# A nanobody against Caballeronia's protein required for attachment to host cells

The surface this nanobody covers is made mostly of beta strands, where arginines sit among small nonpolar and aromatic side chains, together with a neighbouring loop rich in leucine. It belongs to a Caballeronia protein known as the protein required for attachment to host cells.

Target sequence: MTAITWVLAADSSRARIFETRGLTLDLQQVEDIRNPAVRAADSTDKDRESFARSVAAFLEESRLRHRFDRLRLAVESSFLDVLDEHLSSETRKLVYEKRSNDASSIDTQDARHARR

Starting nanobody: QVQLQESGGGLVQAGGSLRLSCAASGRTFNIYIMGWFRQAPGKEREFVATIDWGDGTTYYTDSVKGRFTISRDNAKNTVYLQMNSLKPDDTAVYYCAALGLNLNLYDDKQADDYWGQGTQVTVSS

All structures and effects here come from computer prediction, and none has been confirmed by experiment. Residues are numbered sequentially along each chain, without an antibody numbering scheme, and belong to the binder unless identified as the target's. Each variant is built from the best design so far and compared with it, and changes carry forward only where stated.

## CDR2 and the middle of CDR3

Thr57 in CDR2 hydrogen-bonds to target Arg70. Leu105 in CDR3 rests against target Ala9, Ala10, Asp11 and Arg16, with backbone hydrogen bonds to target Arg14 and Arg16. What follows from changing Thr57 to Ser and Leu105 to Gln?

Prediction: The predicted effect is negative. The nanobody cannot be placed reliably, so its new contacts are unknown. A polar amide may suit the target's alanines poorly, though the serine could also contribute.

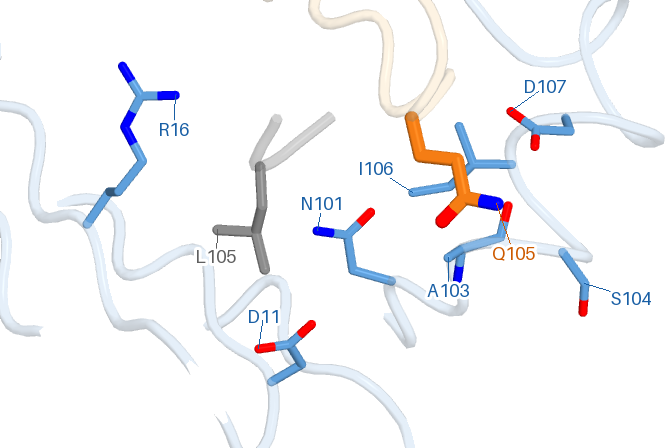
Leu105 to Gln, overlaid on the earlier design's pose, with the old side chain gray, the new one orange and target Asp11, Arg16, Asn101 and their neighbours blue. In every panel, a dashed line is a polar contact in that particular model; the text follows the consensus of the predictions, so the two can differ.

What if the only change is Thr57 to Val, at the residue hydrogen-bonded to target Arg70?

Prediction: The change is predicted to be neutral. Valine, similar in shape but lacking the hydroxyl, only grazes the arginine, which suggests that the hydrogen bond is dispensable.

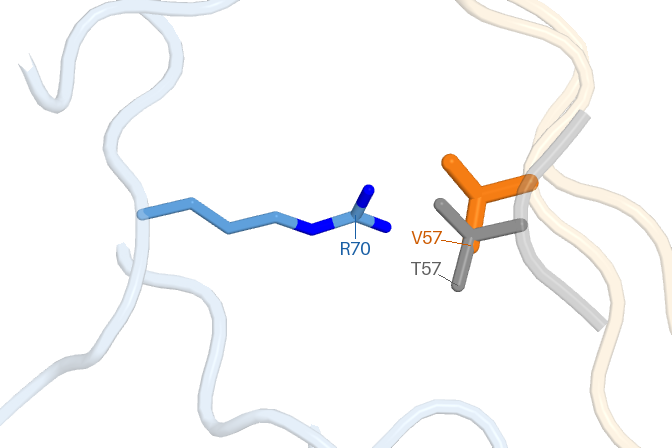
Thr57 to Val beside target Arg70.

Leu105 covers target Ala9 and Ala10, and nearby Asp107 makes a backbone hydrogen bond to target Arg16. How does a variant with Leu105 to Thr and Asp107 to Glu fare?

Prediction: Predicted affinity falls sharply, and no dependable arrangement of the complex emerges. Polarity at position 105 is again a suspect, but its effect cannot be separated from that of the longer acid at 107.

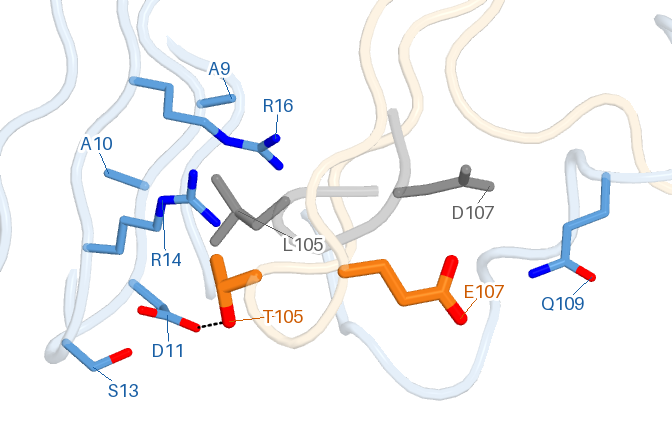
Leu105 to Thr and Asp107 to Glu near target Ala9, Ala10, Asp11, Arg14 and Arg16.

## The target's leucine loop and adjoining strands

Tyr32 in CDR1 lies against target Thr20 and Arg72, and Asp113 in CDR3 against target Leu25. What is the effect of Tyr32 to Phe with Asp113 to Thr?

Prediction: The pair is predicted to be strongly beneficial, and both changes carry forward. Phe32 keeps the tyrosine's contacts and adds target Val7, while Thr113 stays against target Leu25 and hydrogen-bonds to its backbone. Ile33 also moves from target Gly22 to that leucine. Shedding a hydroxyl and a charge beside nonpolar residues plausibly makes burial easier, although either change could dominate.

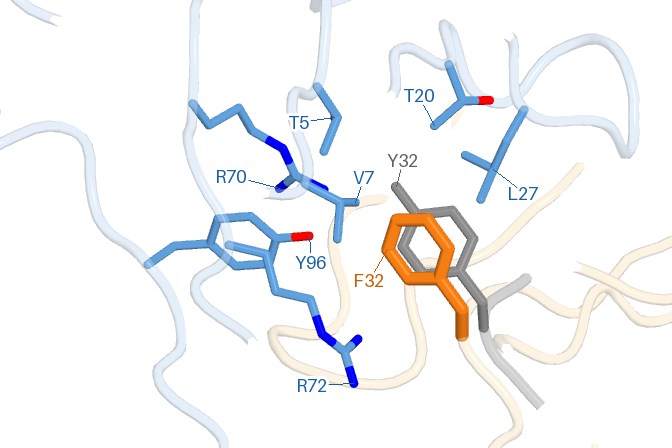
Tyr32 to Phe among target Thr5, Val7, Thr20 and Arg72.

In CDR3, Leu99 lies along target Leu25, Asp26 and Leu27, while Leu103 only skims target Ala74, Asn101 and Ser104. What do Leu99 to Arg and Leu103 to Ala do together?

Prediction: This variant is inferior by the score. Arg99 keeps the same neighbours and hydrogen-bonds to the backbone of target Leu25, and the binder's Ala103 makes little contact. The nanobody shifts, however, parting Ile33 from target Leu25 and Leu101 from target Leu27. Arginine may be too large here, though the alanine may share responsibility.

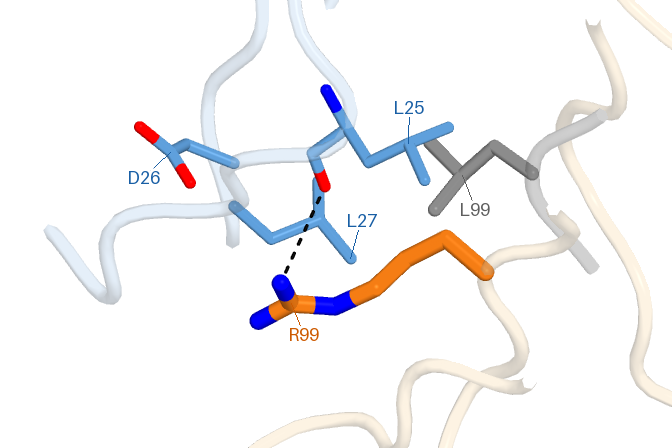
Leu99 to Arg alongside target Leu25, Asp26 and Leu27.

Leu103 has only light contacts around target Asn101, whereas Gln110, also in CDR3, sits against target Arg16 and Phe18. What about Leu103 to Val with Gln110 to Pro?

Prediction: Predicted affinity stays about level. Val103 brushes target Asn101, and Pro110 keeps target Phe18 while exchanging target Arg16 for Leu27. The new nonpolar contact may offset the lost one.

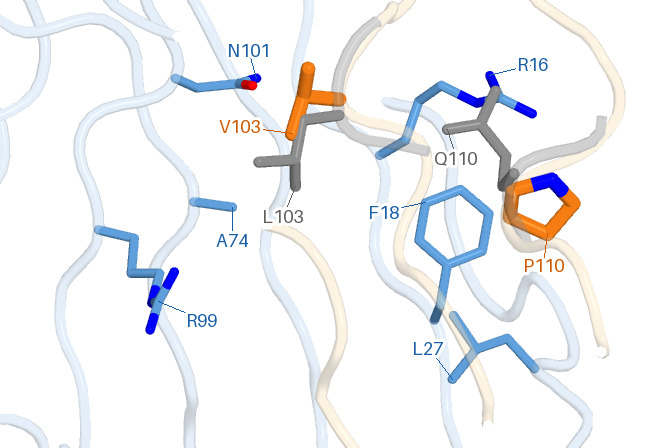
Leu103 to Val and Gln110 to Pro with target Arg16, Phe18, Leu27 and Asn101.

Thr113 touches target Leu25 and hydrogen-bonds to its backbone. How does Thr113 to Ser compare?

Prediction: Serine is predicted to be tolerated, with no clear gain. It still touches the leucine but loses the hydrogen bond. That bond therefore seems unlikely to explain the earlier improvement, which may owe more to Phe32 or to the removal of Asp113.

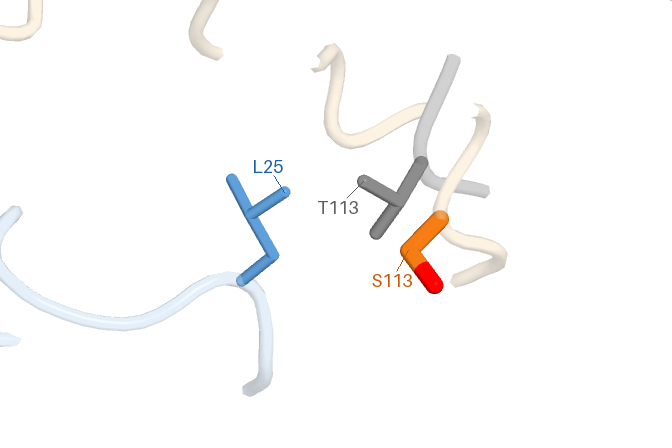
Thr113 to Ser next to target Leu25.

Asn30 in CDR1 has no consistent partner, and Leu99 lies along target Leu25, Asp26 and Leu27. What results from Asn30 to Thr and Leu99 to Thr?

Prediction: The predicted effect is neutral. Thr30 just reaches target Arg72, while Thr99 contacts both target leucines and hydrogen-bonds to the backbone of target Leu25. Although the nanobody shifts, a compact side chain at 99 apparently covers this loop well enough.

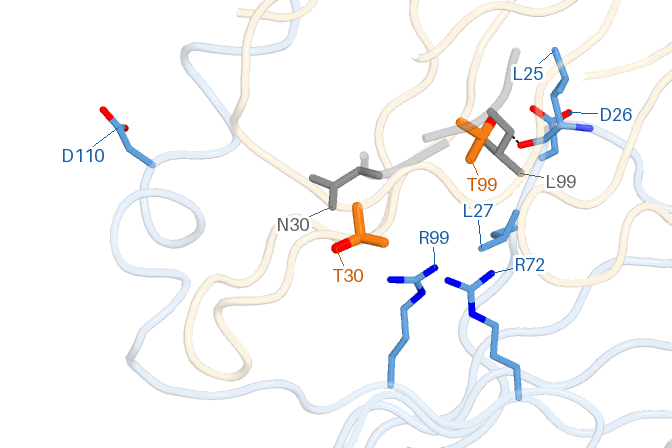
Leu99 to Thr and Asn30 to Thr with target Leu25, Asp26, Leu27 and Arg72.

Thr50 in CDR2 hydrogen-bonds to the backbone of target Gly22. What does Thr50 to Ile do?

Prediction: The change is predicted to be deleterious. Isoleucine leans on target Leu23 but cannot supply the hydrogen bond. The nanobody moves, and contacts from Thr57 to target Arg70 and from Leu101 to target Leu27 are among those lost. A small hydroxyl-bearing residue probably helps seat the binder against this loop.

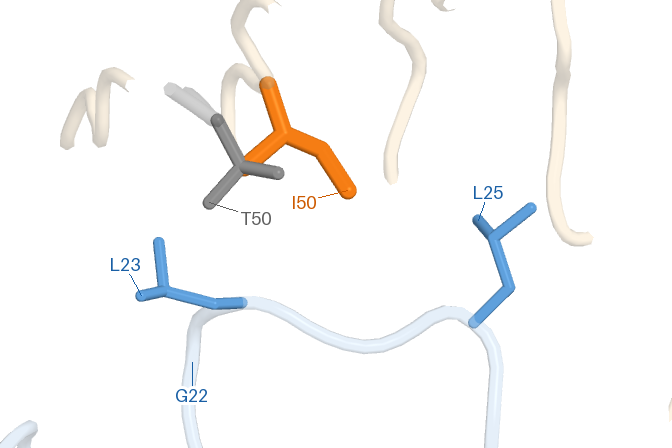
Thr50 to Ile facing target Gly22, Leu23 and Leu25.

## Around the target's arginines

Phe32 covers target Val7, Thr20 and Arg72, while Leu105 meets target Ala9, Ala10, Asp11, Arg14 and Arg16. What happens with Phe32 to Asp and Leu105 to Thr?

Prediction: Predicted affinity falls. In a shifted complex, Asp32 forms salt bridges with target Arg72 and Arg99 but leaves target Val7 and Thr20. Thr105 hydrogen-bonds to target Asp11 and loses target Ala9 and Arg16. The new polar interactions seem not to repay the lost packing, though the cost of each change is unknown.

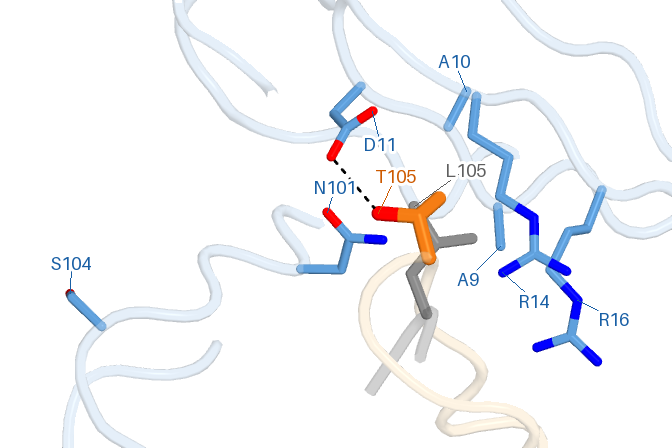
Leu105 to Thr among target Ala9, Ala10, Asp11, Arg14 and Arg16.

Asp55 in CDR2 forms a salt bridge with target Arg70 and touches target Tyr96. What is expected of Asp55 to Arg?

Prediction: It is predicted to be severely damaging. Arg55 still touches the tyrosine, but the salt bridge is gone, and Asp52 loses its own hold on that tyrosine. The likely cause is that attraction to target Arg70 gives way to repulsion.

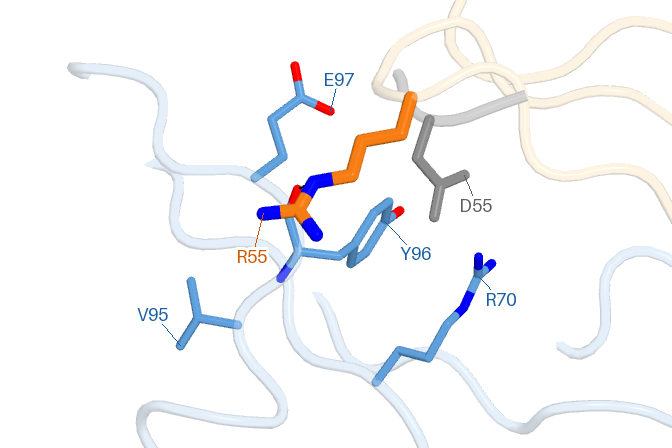
Asp55 to Arg near target Arg70, Val95, Tyr96 and Glu97.

Asn102 in CDR3 makes no lasting contact with the target. How does the design respond to Asn102 to Val?

Prediction: The variant is about equal by the score. Valine finds no partner either, so the choice between these side chains probably matters little to the interface.

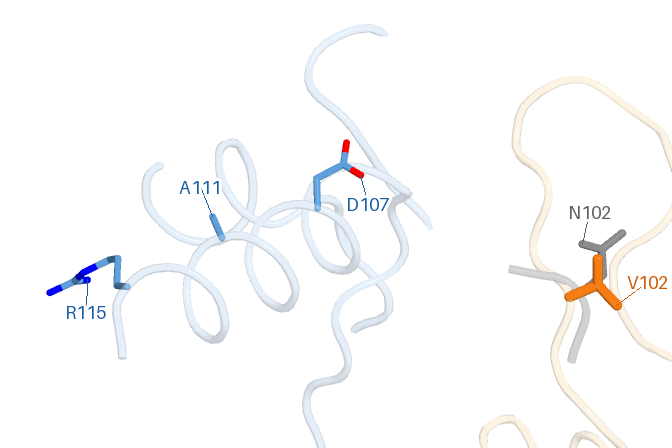
Asn102 to Val with target Asp107, Ala111 and Arg115.

Gln110 rests on target Arg16 and Phe18, while its CDR3 neighbour Asp112 has no regular contact. What comes of Gln110 to Glu with Asp112 to Gly?

Prediction: The predicted effect is negative. Glu110 scarcely reaches target Arg16 and leaves target Phe18, and Gly112 only grazes target Leu27. As the nanobody shifts, Thr57 lets go of target Arg70. Since the tolerated Pro110 keeps contact with target Phe18, losing that ring may matter, but glycine could also loosen CDR3.

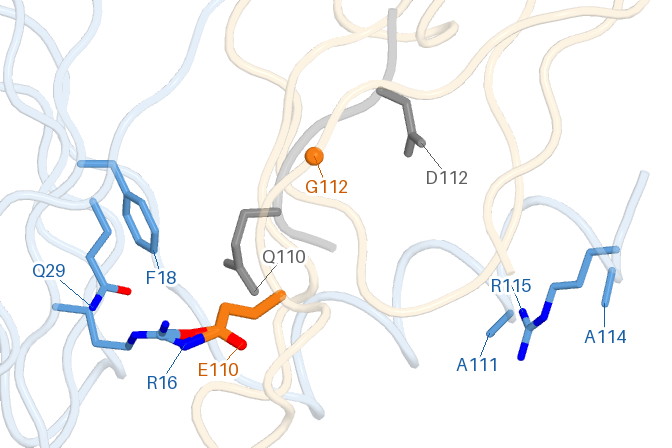
Gln110 to Glu and Asp112 to Gly near target Arg16, Phe18 and Gln29.

In CDR2, Asp52 and Asp55 both form salt bridges with target Arg70 and touch target Tyr96. Asp52 also hydrogen-bonds to the tyrosine and lies near the like charge of target Glu97. What follows from Asp52 to Gly and Asp55 to Glu?

Prediction: Predicted affinity falls steeply, and the modelled complex is too uncertain to yield contacts. Removing one carboxylate and extending the other plausibly disrupts the fit around target Arg70, though neither change is tested alone.

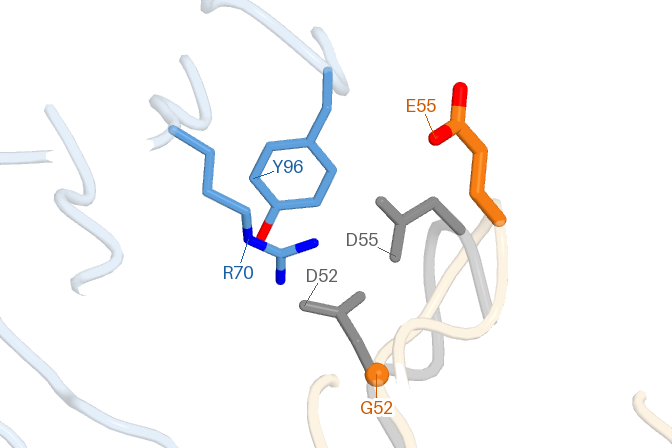
Asp52 to Gly and Asp55 to Glu, overlaid on the earlier design's pose, beside target Arg70 and Tyr96.

## Side-chain packing across the CDRs

Leu99 fits against target Leu25, Asp26 and Leu27. How does Leu99 to Phe fare?

Prediction: Phenylalanine is predicted to be deleterious. It touches the same residues, but Leu101 loses target Leu27 and Thr113 loses its hydrogen bond to target Leu25. Each loss also occurs in a neutral variant, so neither is a full explanation. Excess bulk would fit the results with arginine and threonine at this position.

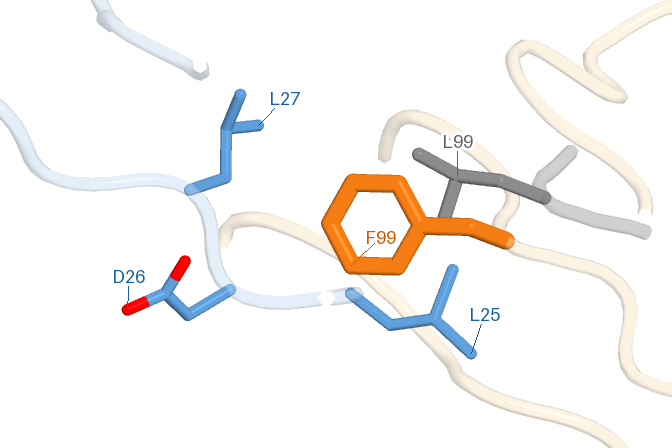
Leu99 to Phe against target Leu25, Asp26 and Leu27.

Phe29 in CDR1 makes a backbone hydrogen bond to target Arg99 in the best design so far. What is the effect of Phe29 to Ser?

Prediction: Predicted affinity rises, and Ser29 carries forward. The same backbone bond persists and no new interaction appears, so the contacts do not explain the gain.

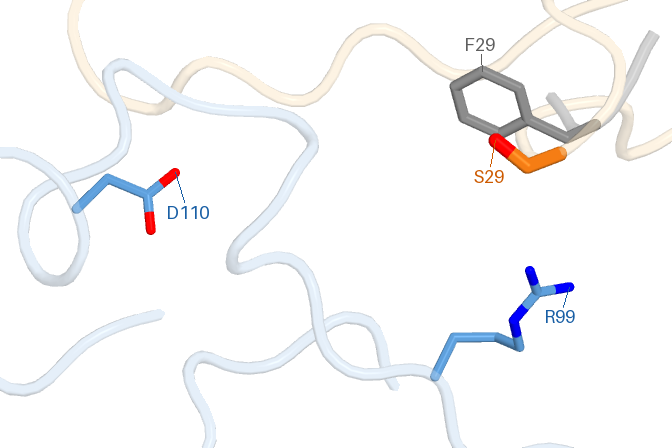
Phe29 to Ser with target Arg99 and Asp110.

Thr57 now simply rests against target Arg70, and Leu105 covers target Ala9, Ala10, Asp11 and Arg16. What do Thr57 to Leu and Leu105 to Val bring?

Prediction: The pair is predicted to be advantageous, and both changes are kept. Leu57 reaches target Leu23 as well as Arg70. Val105 retains the alanine contacts and the backbone bonds to target Arg14 and Arg16. Nearby, Tyr106 gains a hydrogen bond to target Ser13, and in CDR1 Phe32 adds target Thr5. Longer nonpolar reach at 57, a compact nonpolar fit at 105, or both may be responsible.

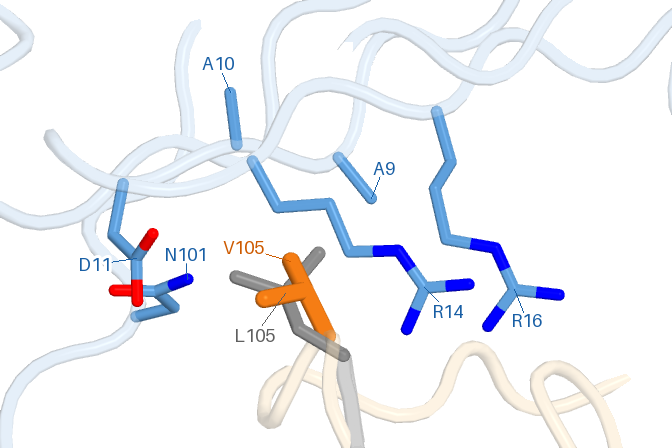
Leu105 to Val among target Ala9, Ala10, Asp11, Arg14 and Arg16.

Phe32 spans target Thr5, Val7, Thr20 and Arg72, while Asp112 still lacks a stable partner. What happens with Phe32 to Ile and Asp112 to Gly?

Prediction: The variant is inferior by the score. Ile32 keeps only target Arg72, and Gly112 finds no partner. The nanobody shifts, drawing Ile33, Thr50 and Asp52 off target Leu23. A branched side chain probably cannot cover what the flat ring does, although Gly112 appears in another inferior variant and may contribute.

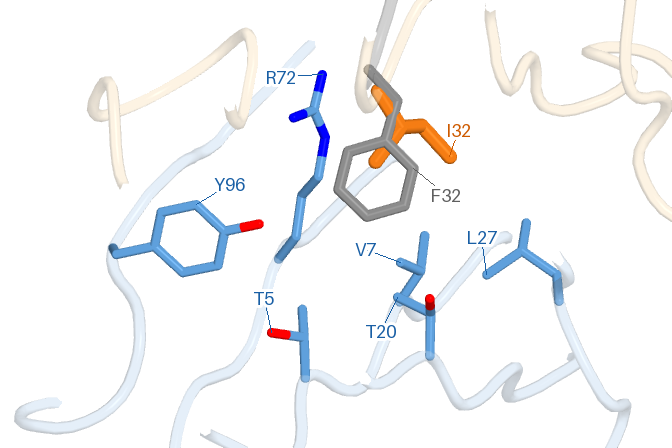
Phe32 to Ile among target Thr5, Val7, Thr20 and Arg72.

## The whole interface

The best design overall combines Phe29 to Ser, Tyr32 to Phe, Thr57 to Leu, Leu105 to Val and Asp113 to Thr. It is far superior to the start by the score, and its interface is modelled with confidence.

Final sequence: QVQLQESGGGLVQAGGSLRLSCAASGRTSNIFIMGWFRQAPGKEREFVATIDWGDGLTYYTDSVKGRFTISRDNAKNTVYLQMNSLKPDDTAVYYCAALGLNLNVYDDKQADTYWGQGTQVTVSS

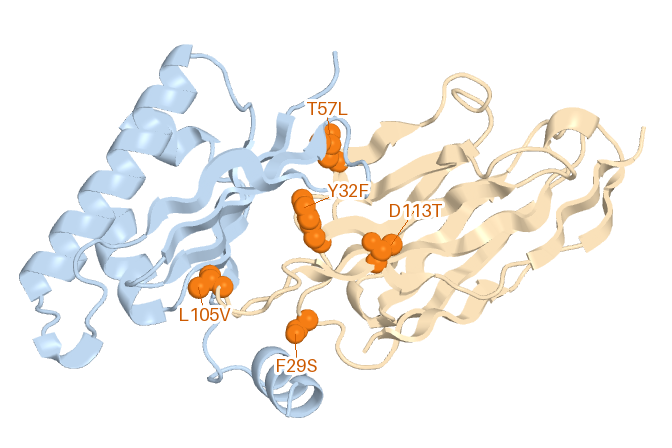
The final complex, with the target pale blue, the binder pale orange and the side chains that differ from the start as orange spheres.

The predictions favor a binder that pairs acidic Asp52 and Asp55 with target Arg70, lays a phenylalanine at 32 across target Val7, Thr20 and Arg72, and offers the hydroxyl of Thr50 to the backbone of the target's leucine loop. Around target Leu25, they favor uncharged residues of modest size: leucine or threonine at 99, and threonine or serine at 113. Position 105 does best with a nonpolar side chain over target Ala9 and Ala10, particularly valine accompanied by Leu57. Glutamine or proline at 110 maintains contact with target Phe18, and serine is preferred to phenylalanine at 29 for reasons that remain unclear.

The predictions argue against reversing the charge at 55, placing isoleucine at 50 or enlarging 99. With less certainty, because these changes come in pairs, they also disfavor removing the acid at 52, giving up the ring at 32, polar residues at 105, and glutamate at 110 with glycine at 112. Despite the target's many arginines, a new salt bridge does not by itself raise predicted affinity when nonpolar packing is lost along the way.